Client: My target is the small ribosomal subunit protein bS6 from a Chloroflexota bacterium: MAQGETEYEIMVVLHPDIVGEQVDERMAHLRGTLTQHGNDVTEVIDWGRRRLAYPIKQSYEGHYLIAHYDGGADARRDELEQSLLIDEQVLRHLIVRRDH

My starting nanobody, numbered sequentially along its chain, is: QVQLQESGGGLVQAGGSLRVSCAASGRTIGLSTVAWFRQAPGKEREFLAAMRPFEDTNYGDSVRGRFTISRDYAKNSVDLQLDGLRPEDTAVYYCAARRSPDLSVSESDYDYWGQGTQVTVSS

A model of the two together, with the target as the first chain:
Amino acid sequence: MAQGETEYEIMVVLHPDIVGEQVDERMAHLRGTLTQHGNDVTEVIDWGRRRLAYPIKQSYEGHYLIAHYDGGADARRDELEQSLLIDEQVLRHLIVRRDH
Amino acid sequence: QVQLQESGGGLVQAGGSLRVSCAASGRTIGLSTVAWFRQAPGKEREFLAAMRPFEDTNYGDSVRGRFTISRDYAKNSVDLQLDGLRPEDTAVYYCAARRSPDLSVSESDYDYWGQGTQVTVSS
């Protein structure tokens, strides 16, 4: 991980019906999805339920997950984003590159 | 560990425009709420505008329609376009960031602050 060329953060906002052990399953799923697309996951963080600025898919809240990861030479960001876009439980996602 | 620095302030005539910029270093502010405040002499800091993740914006009533907040991910900056400036807009303009994506209009909820940039509007 320290040798990864580029560090990223991703925020994934899940449907608020995801609760309890389902959150743990979604955290593991996010780690798996990132890894499947060539990333080295350093941390997945549960930020909890938070109010949305406007409703998405009729939801006024979302469950926020954050992951820190390194994108290697094999990382496939477009495929990662497509996987998130088609996931019915994901309301929104945002990937940002970390500064040094 | 985020360091913020404002730039773009200066002297401008009433009716004019300026663009102030908040550059971040040390850590990206892309997953944070970033806001602009201002403080005129002898007054409390006043909330102007905020940029939340996913380009969600919010404006204070006194500046709605005149100021526009935007984000530049390439420069890791949040900018505020100041249009239709009046002498009453004279103040030090500060940018601030939270570790959270939540909106707040209260200065006490912001974790990181820049040093400020002076905007002076002449009549």

How does it sit?

Consultant: The prediction finds no reliable placement for it, so its contacts are unknown. All structures and binding outcomes here are computed, and none is measured.

Client: The first round changes the binder's glycine 26 to histidine in CDR1, phenylalanine 54 to aspartate in CDR2 and proline 101 to tyrosine in CDR3. Does that make it stickier?

Consultant: No, it is predicted to be less sticky, and its position stays uncertain. With all three binding loops altered together, no single change can take the blame.

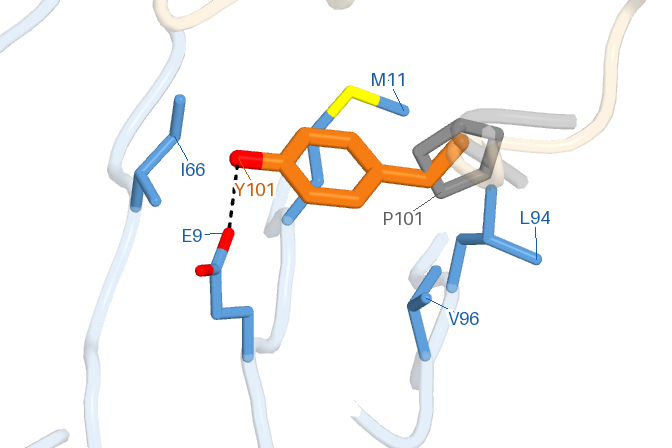
Proline 101 to tyrosine near target Glu9, Met11 and Leu94, with the old binder laid onto the new pose (old side chain gray, new orange, target blue). Throughout, dashed lines are the polar contacts of just the one model drawn; the discussion ignores those that don't recur across predictions.

Client: Is binding lost with glycine 30 to tryptophan in CDR1 and phenylalanine 54 to glycine?

Consultant: Neither old residue has a known partner. Yes, predicted binding declines, still without a settled placement. One loop gains an aromatic ring and another loses one, but there are no contacts to explain the result.

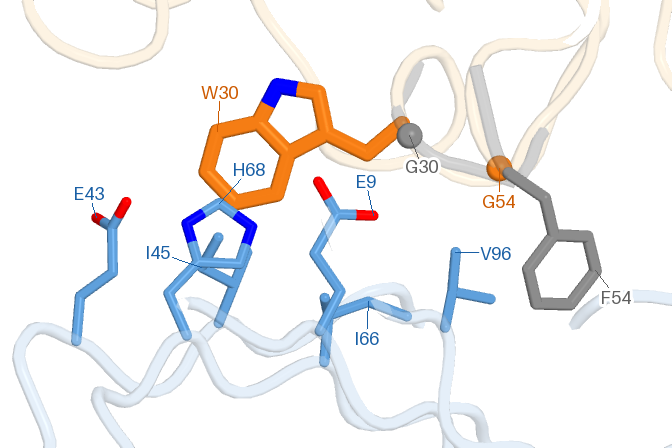
Glycine 30 to tryptophan and phenylalanine 54 to glycine near target Glu9, Ile66 and Val96, with the old binder laid onto the new pose.

Client: Can I order proline 53 to arginine, in CDR2, without worrying about losing binding?

Consultant: What Pro53 touches is unclear at this point. No, computed binding drops, and the binder remains unplaced. Losing proline's rigidity may loosen the loop, though that is a guess.

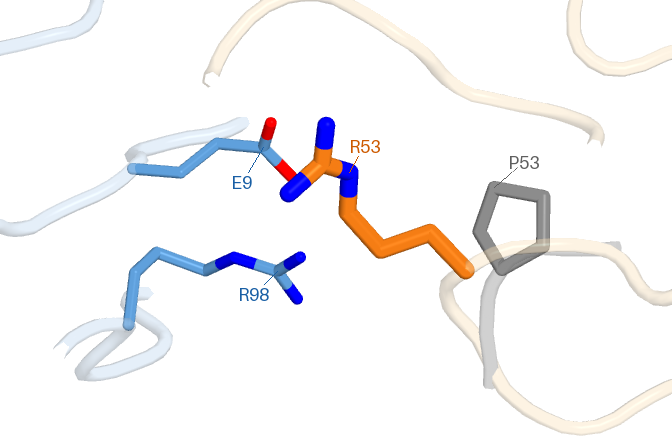
Proline 53 to arginine near target Glu9 and Arg98, with the old binder laid onto the new pose.

Client: What would you expect from arginine 52 to histidine in CDR2, with serine 100 to threonine and aspartate 102 to asparagine in CDR3?

Consultant: None has an established contact. Expect weaker binding, likely. Two charges are largely removed, but without a dependable model of the complex I cannot say whether either matters.

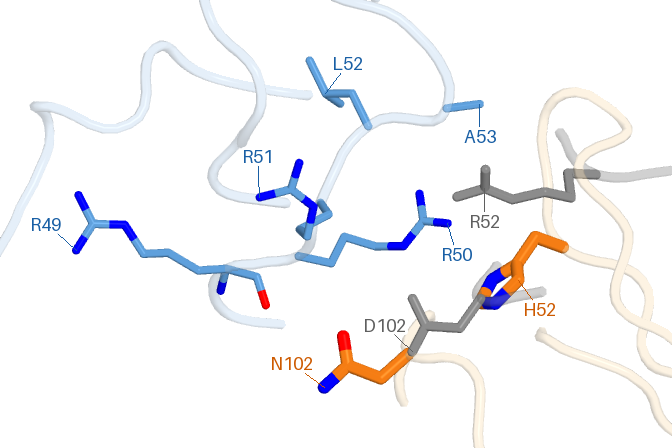
Arginine 52 to histidine and aspartate 102 to asparagine, with target Arg50, Arg51 and Ala53.

Client: Does proline 101 to valine, on its own, make the binder stickier?

Consultant: Pro101 has no assigned partner. No, the model makes it less sticky and still cannot place it. Valine is similar in size and also nonpolar, so proline's hold on the backbone may be what counts.

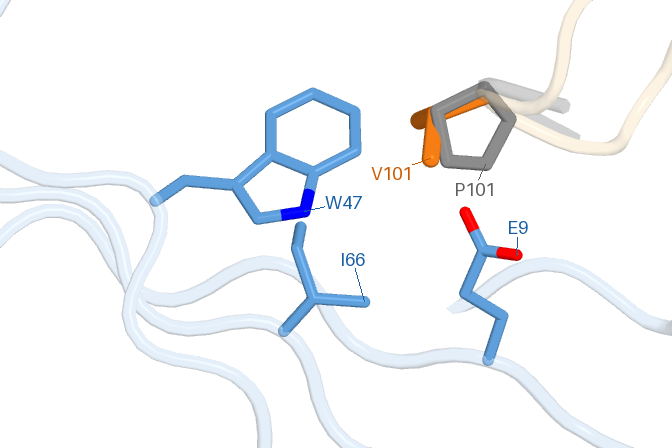
Proline 101 to valine near target Glu9, Trp47 and Ile66, with the old binder laid onto the new pose.

Client: Is binding lost with arginine 52 to threonine and aspartate 102 to lysine?

Consultant: Their contacts are still unknown. Yes, binding is predicted to decline, with no clear docking. Both rounds that replace this pair fare worse, though neither separates the two positions.

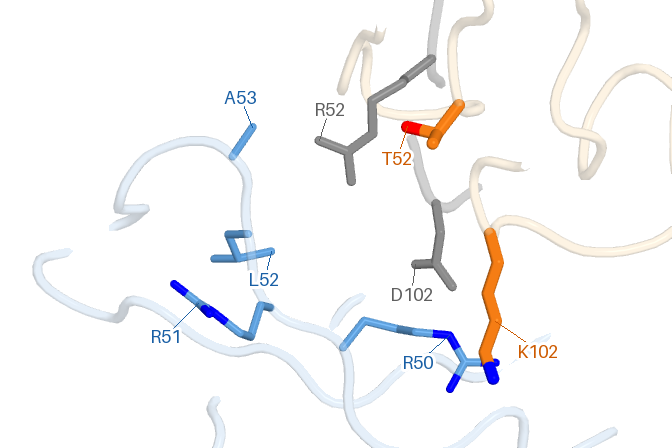
Arginine 52 to threonine and aspartate 102 to lysine, with target Arg50, Arg51 and Ala53.

Client: Can I safely order glycine 30 to aspartate and leucine 31 to phenylalanine in CDR1, plus phenylalanine 54 to tyrosine?

Consultant: I have no contacts for the originals. No, predicted binding drops, and the placement stays unresolved. Added charge, added bulk or the new hydroxyl could each be responsible.

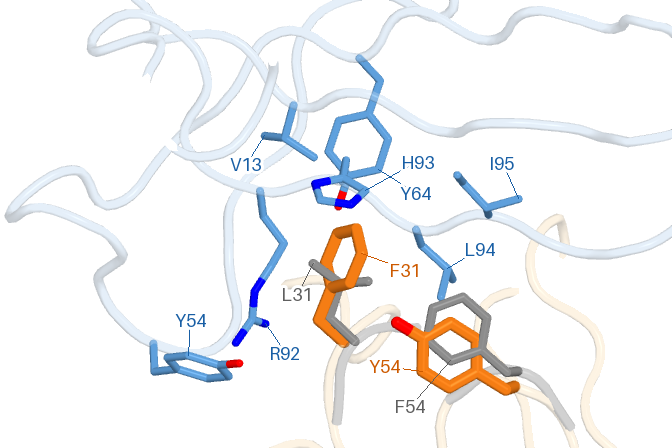
Leucine 31 to phenylalanine and phenylalanine 54 to tyrosine near target Val13, Arg92 and Leu94, with the old binder laid onto the new pose.

Client: What would you expect from aspartate 56 to alanine, in CDR2?

Consultant: Asp56 has no known partner so far. Expect weaker binding, probably, again with no trustworthy placement. The acidic group may be useful. The starting design remains the running best.

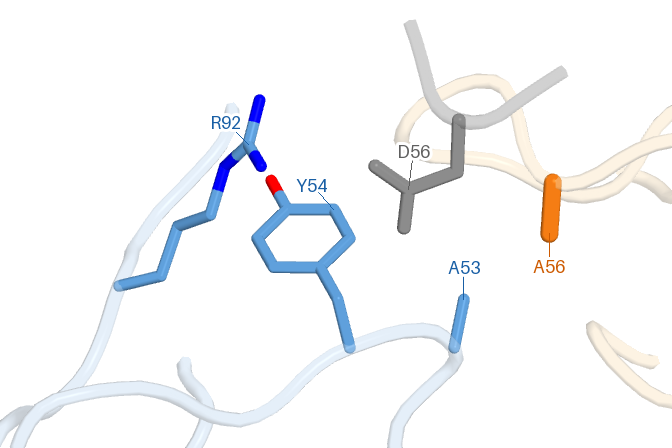
Aspartate 56 to alanine, with target Ala53, Tyr54 and Arg92.

Client: Does threonine 28 to serine, in CDR1, make the binder stickier?

Consultant: Thr28 has no contact I can point to. Yes, it is predicted to be stickier, and the binder now docks convincingly. Ser28 hydrogen-bonds to the backbone of target Arg97, makes a backbone-to-backbone hydrogen bond with target Arg98 and rests against that residue.

Serine keeps the hydroxyl and drops a methyl group, which plausibly lets the loop come close to the end of the target's strand. This becomes the running best.

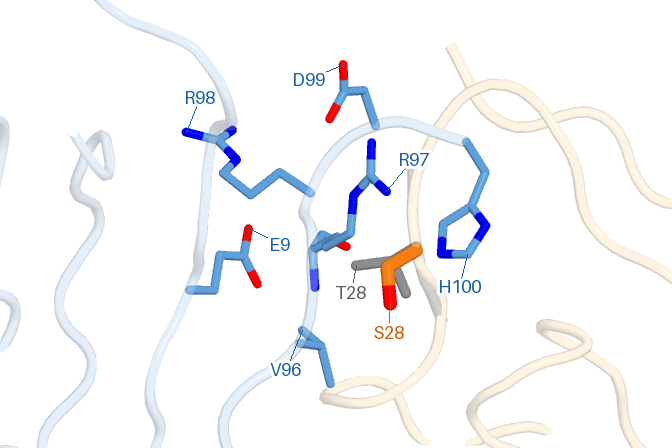
Threonine 28 to serine, with target Val96, Arg97 and Arg98.

Client: Is binding lost with phenylalanine 54 to methionine?

Consultant: In the running best, Phe54 lies against target Met11, Val13, Arg92, His93 and Leu94. Yes, modelled binding declines. Methionine reaches the same residues, but the binder's Asp56 loses its contact with target Ala53. A flat, rigid ring probably fills this largely nonpolar patch and supports the loop better than a flexible chain.

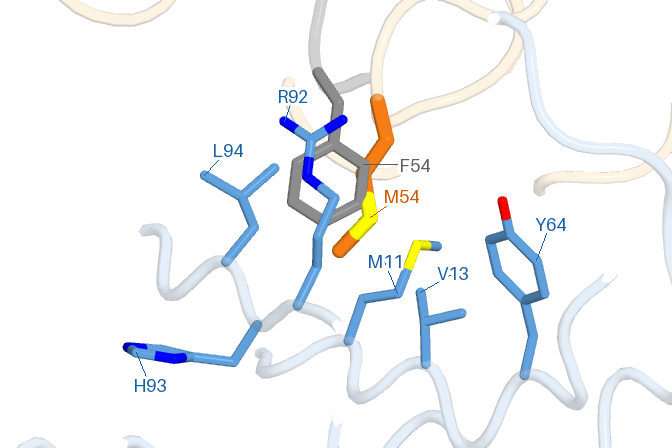
Phenylalanine 54 to methionine, with target Met11, Val13, Arg92 and Leu94.

Client: Can I order leucine 31 to glutamine without worrying?

Consultant: Leu31 nestles among target Glu9, Met11, Leu94 and Val96. No, predicted binding drops sharply, and the binder no longer docks reliably. Glutamine is about as large, but its amide probably gives up water without finding enough hydrogen-bond partners on this greasy surface.

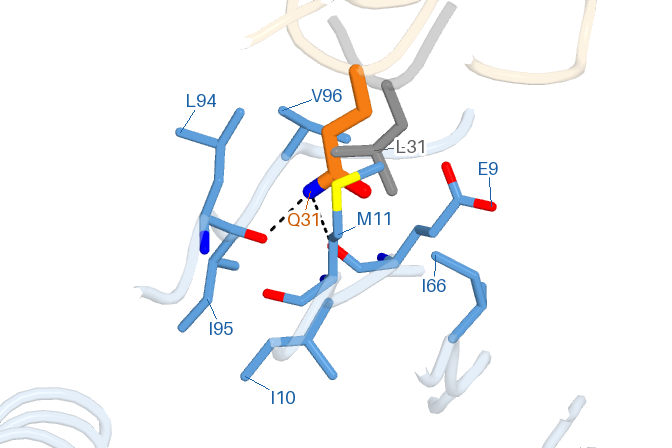
Leucine 31 to glutamine, with target Glu9, Met11, Leu94 and Val96.

Client: What would you expect from leucine 31 to arginine?

Consultant: It replaces the same leucine, with target Glu9 beside the nonpolar patch. Expect much weaker binding, with the placement lost again. Arginine could in principle pair with glutamate, but these two rounds suggest the site needs a hydrophobic side chain.

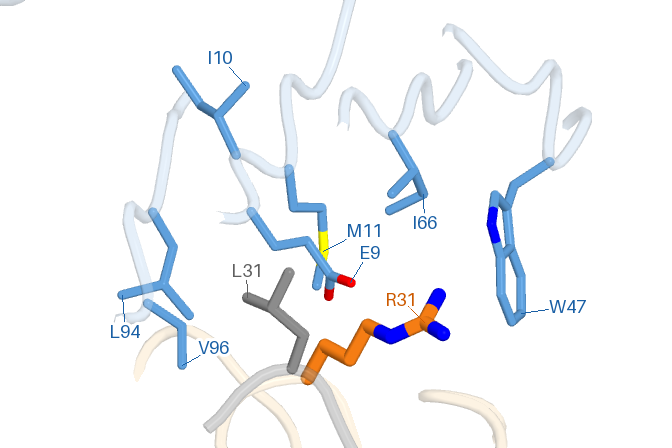
Leucine 31 to arginine, with target Glu9, Met11, Leu94 and Val96.

Client: Do proline 53 to isoleucine, aspartate 56 to asparagine and serine 100 to aspartate make the binder stickier?

Consultant: Pro53 contacts target Met11, Asp56 contacts target Ala53, and Ser100 only grazes target Trp47. No, it is predicted to be far less sticky, and the docking becomes uncertain. Losing the proline or the acid fits the earlier single changes at 53 and 56, but this round cannot apportion blame.

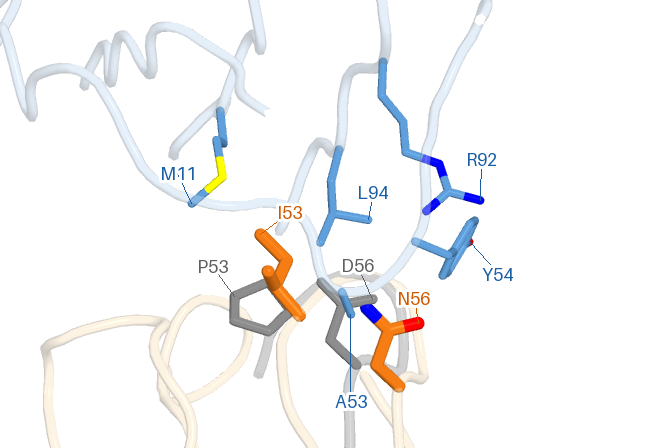
Proline 53 to isoleucine and aspartate 56 to asparagine, with target Met11, Ala53 and Arg92.

Client: Is binding lost with arginine 99 to leucine, in CDR3?

Consultant: Arg99 just brushes target Trp47. No, binding is gained in the prediction. Leucine hardly touches Trp47 either, but the binder's Arg27 forms a new salt bridge with target Glu9. Removing a positive charge near an arginine-rich face may help the loops settle, so the benefit looks indirect. Leu99 joins Ser28 in the running best.

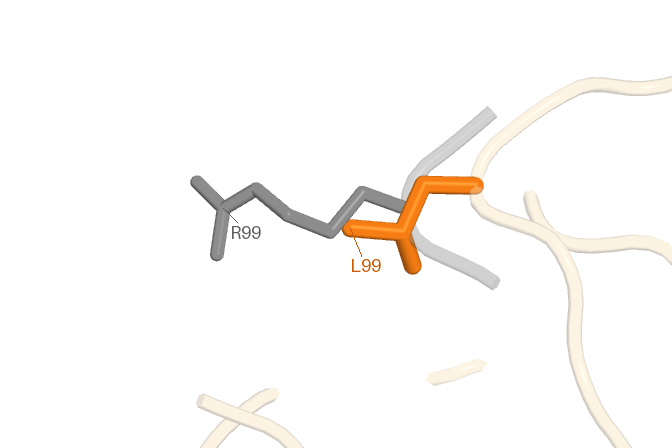
Arginine 99 to leucine, with no target residue close enough to be drawn.

Client: Can I order glutamate 55 to glycine, in CDR2, with leucine 99 to tyrosine, without risking binding?

Consultant: Glu55 has no lasting target contact, and Leu99 only skims target Trp47. Yes, predicted binding improves. Tyr99 lies against target Glu9 and Trp47 and hydrogen-bonds to target Glu9 and His68, while Gly55 makes no steady contact. The binder's Gly26 gains a backbone hydrogen bond with target His100, though Arg27 loses its salt bridge and Ser100 a hydrogen bond to target Arg50.

A ring with a polar tip suits this mixed surface, making tyrosine the likelier contributor, but neither change is tried alone. Both carry forward.

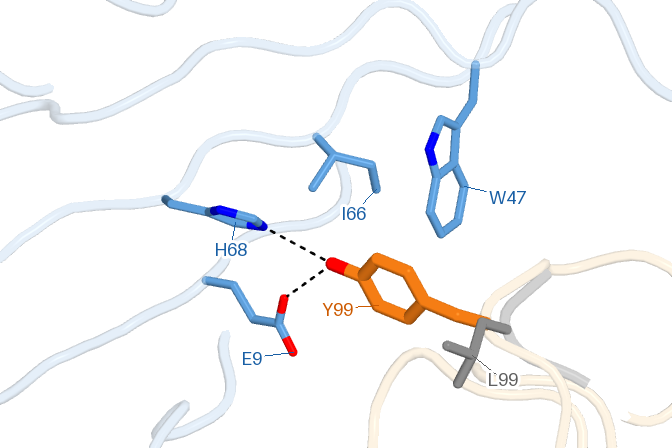
Leucine 99 to tyrosine, with target Glu9, Trp47, Ile66 and His68.

Client: What would you expect from aspartate 56 to glutamate and asparagine 58 to aspartate in CDR2, with arginine 98 to leucine in CDR3?

Consultant: Asp56 now lies against target Ala53 and Tyr54 and forms a salt bridge with target Arg92. The binder's Asn58 and Arg98 have no persistent target contacts. Expect stronger binding, probably.

Glu56 keeps the same partners, and Asp58 and Leu98 make no lasting contact. The binder's Arg52 now touches target Ala53, and Ser100 regains its hydrogen bond to target Arg50. A more negative binder may suit this basic face, but no one change can be credited. All three are kept.

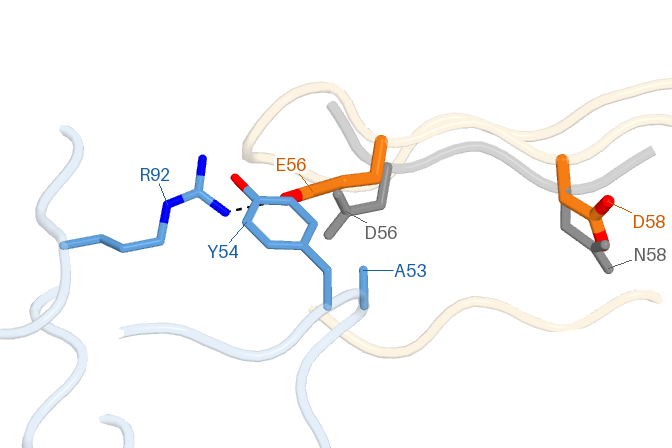
Aspartate 56 to glutamate and asparagine 58 to aspartate, with target Ala53, Tyr54 and Arg92.

Client: Which design is best overall?

Consultant: The one with Ser28, Gly55, Glu56, Asp58, Leu98 and Tyr99. It docks confidently and is predicted to bind far better than the start. Its sequence is: QVQLQESGGGLVQAGGSLRVSCAASGRSIGLSTVAWFRQAPGKEREFLAAMRPFGETDYGDSVRGRFTISRDYAKNSVDLQLDGLRPEDTAVYYCAALYSPDLSVSESDYDYWGQGTQVTVSS

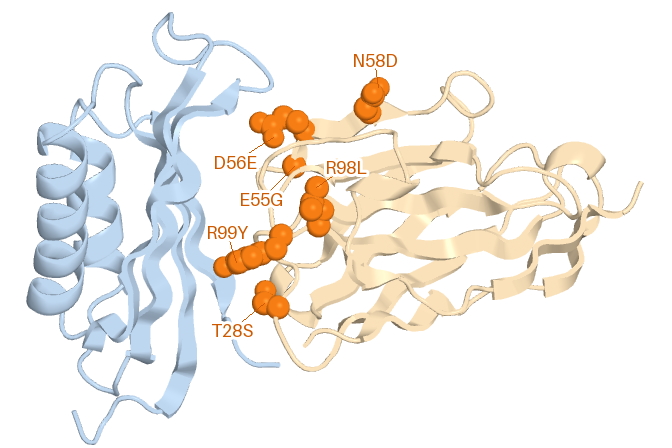
The whole final complex, with the target pale blue, the binder pale orange and side chains that differ from the start as orange spheres.

Client: So what does this target want from a binder?

Consultant: The predictions favor hydrophobic cover for its exposed strands. The binder's Leu31 sits on target Ile10, Met11, Ile66, Leu94 and Val96, and Phe54 covers the patch around Val13. Pro53 meets target Met11, and Pro101 meets target Met11, Trp47, Arg50 and Tyr64.

Around that core, they favor a small serine at binder position 28, with backbone hydrogen bonds from CDR1 to the target's tail, and a tyrosine at 99 reaching target Glu9 and His68. Acidic residues face the target's arginines: binder Glu56 pairs with Arg92, and binder Asp102 with Arg50, which Ser100 also hydrogen-bonds.

They disfavor polar or charged residues at 31, a flexible chain in place of the ring at 54, arginine at 99, replacing either proline and removing the acid at 56. The evidence for the prolines and the acids is less direct, since it comes from unplaced designs or combined changes.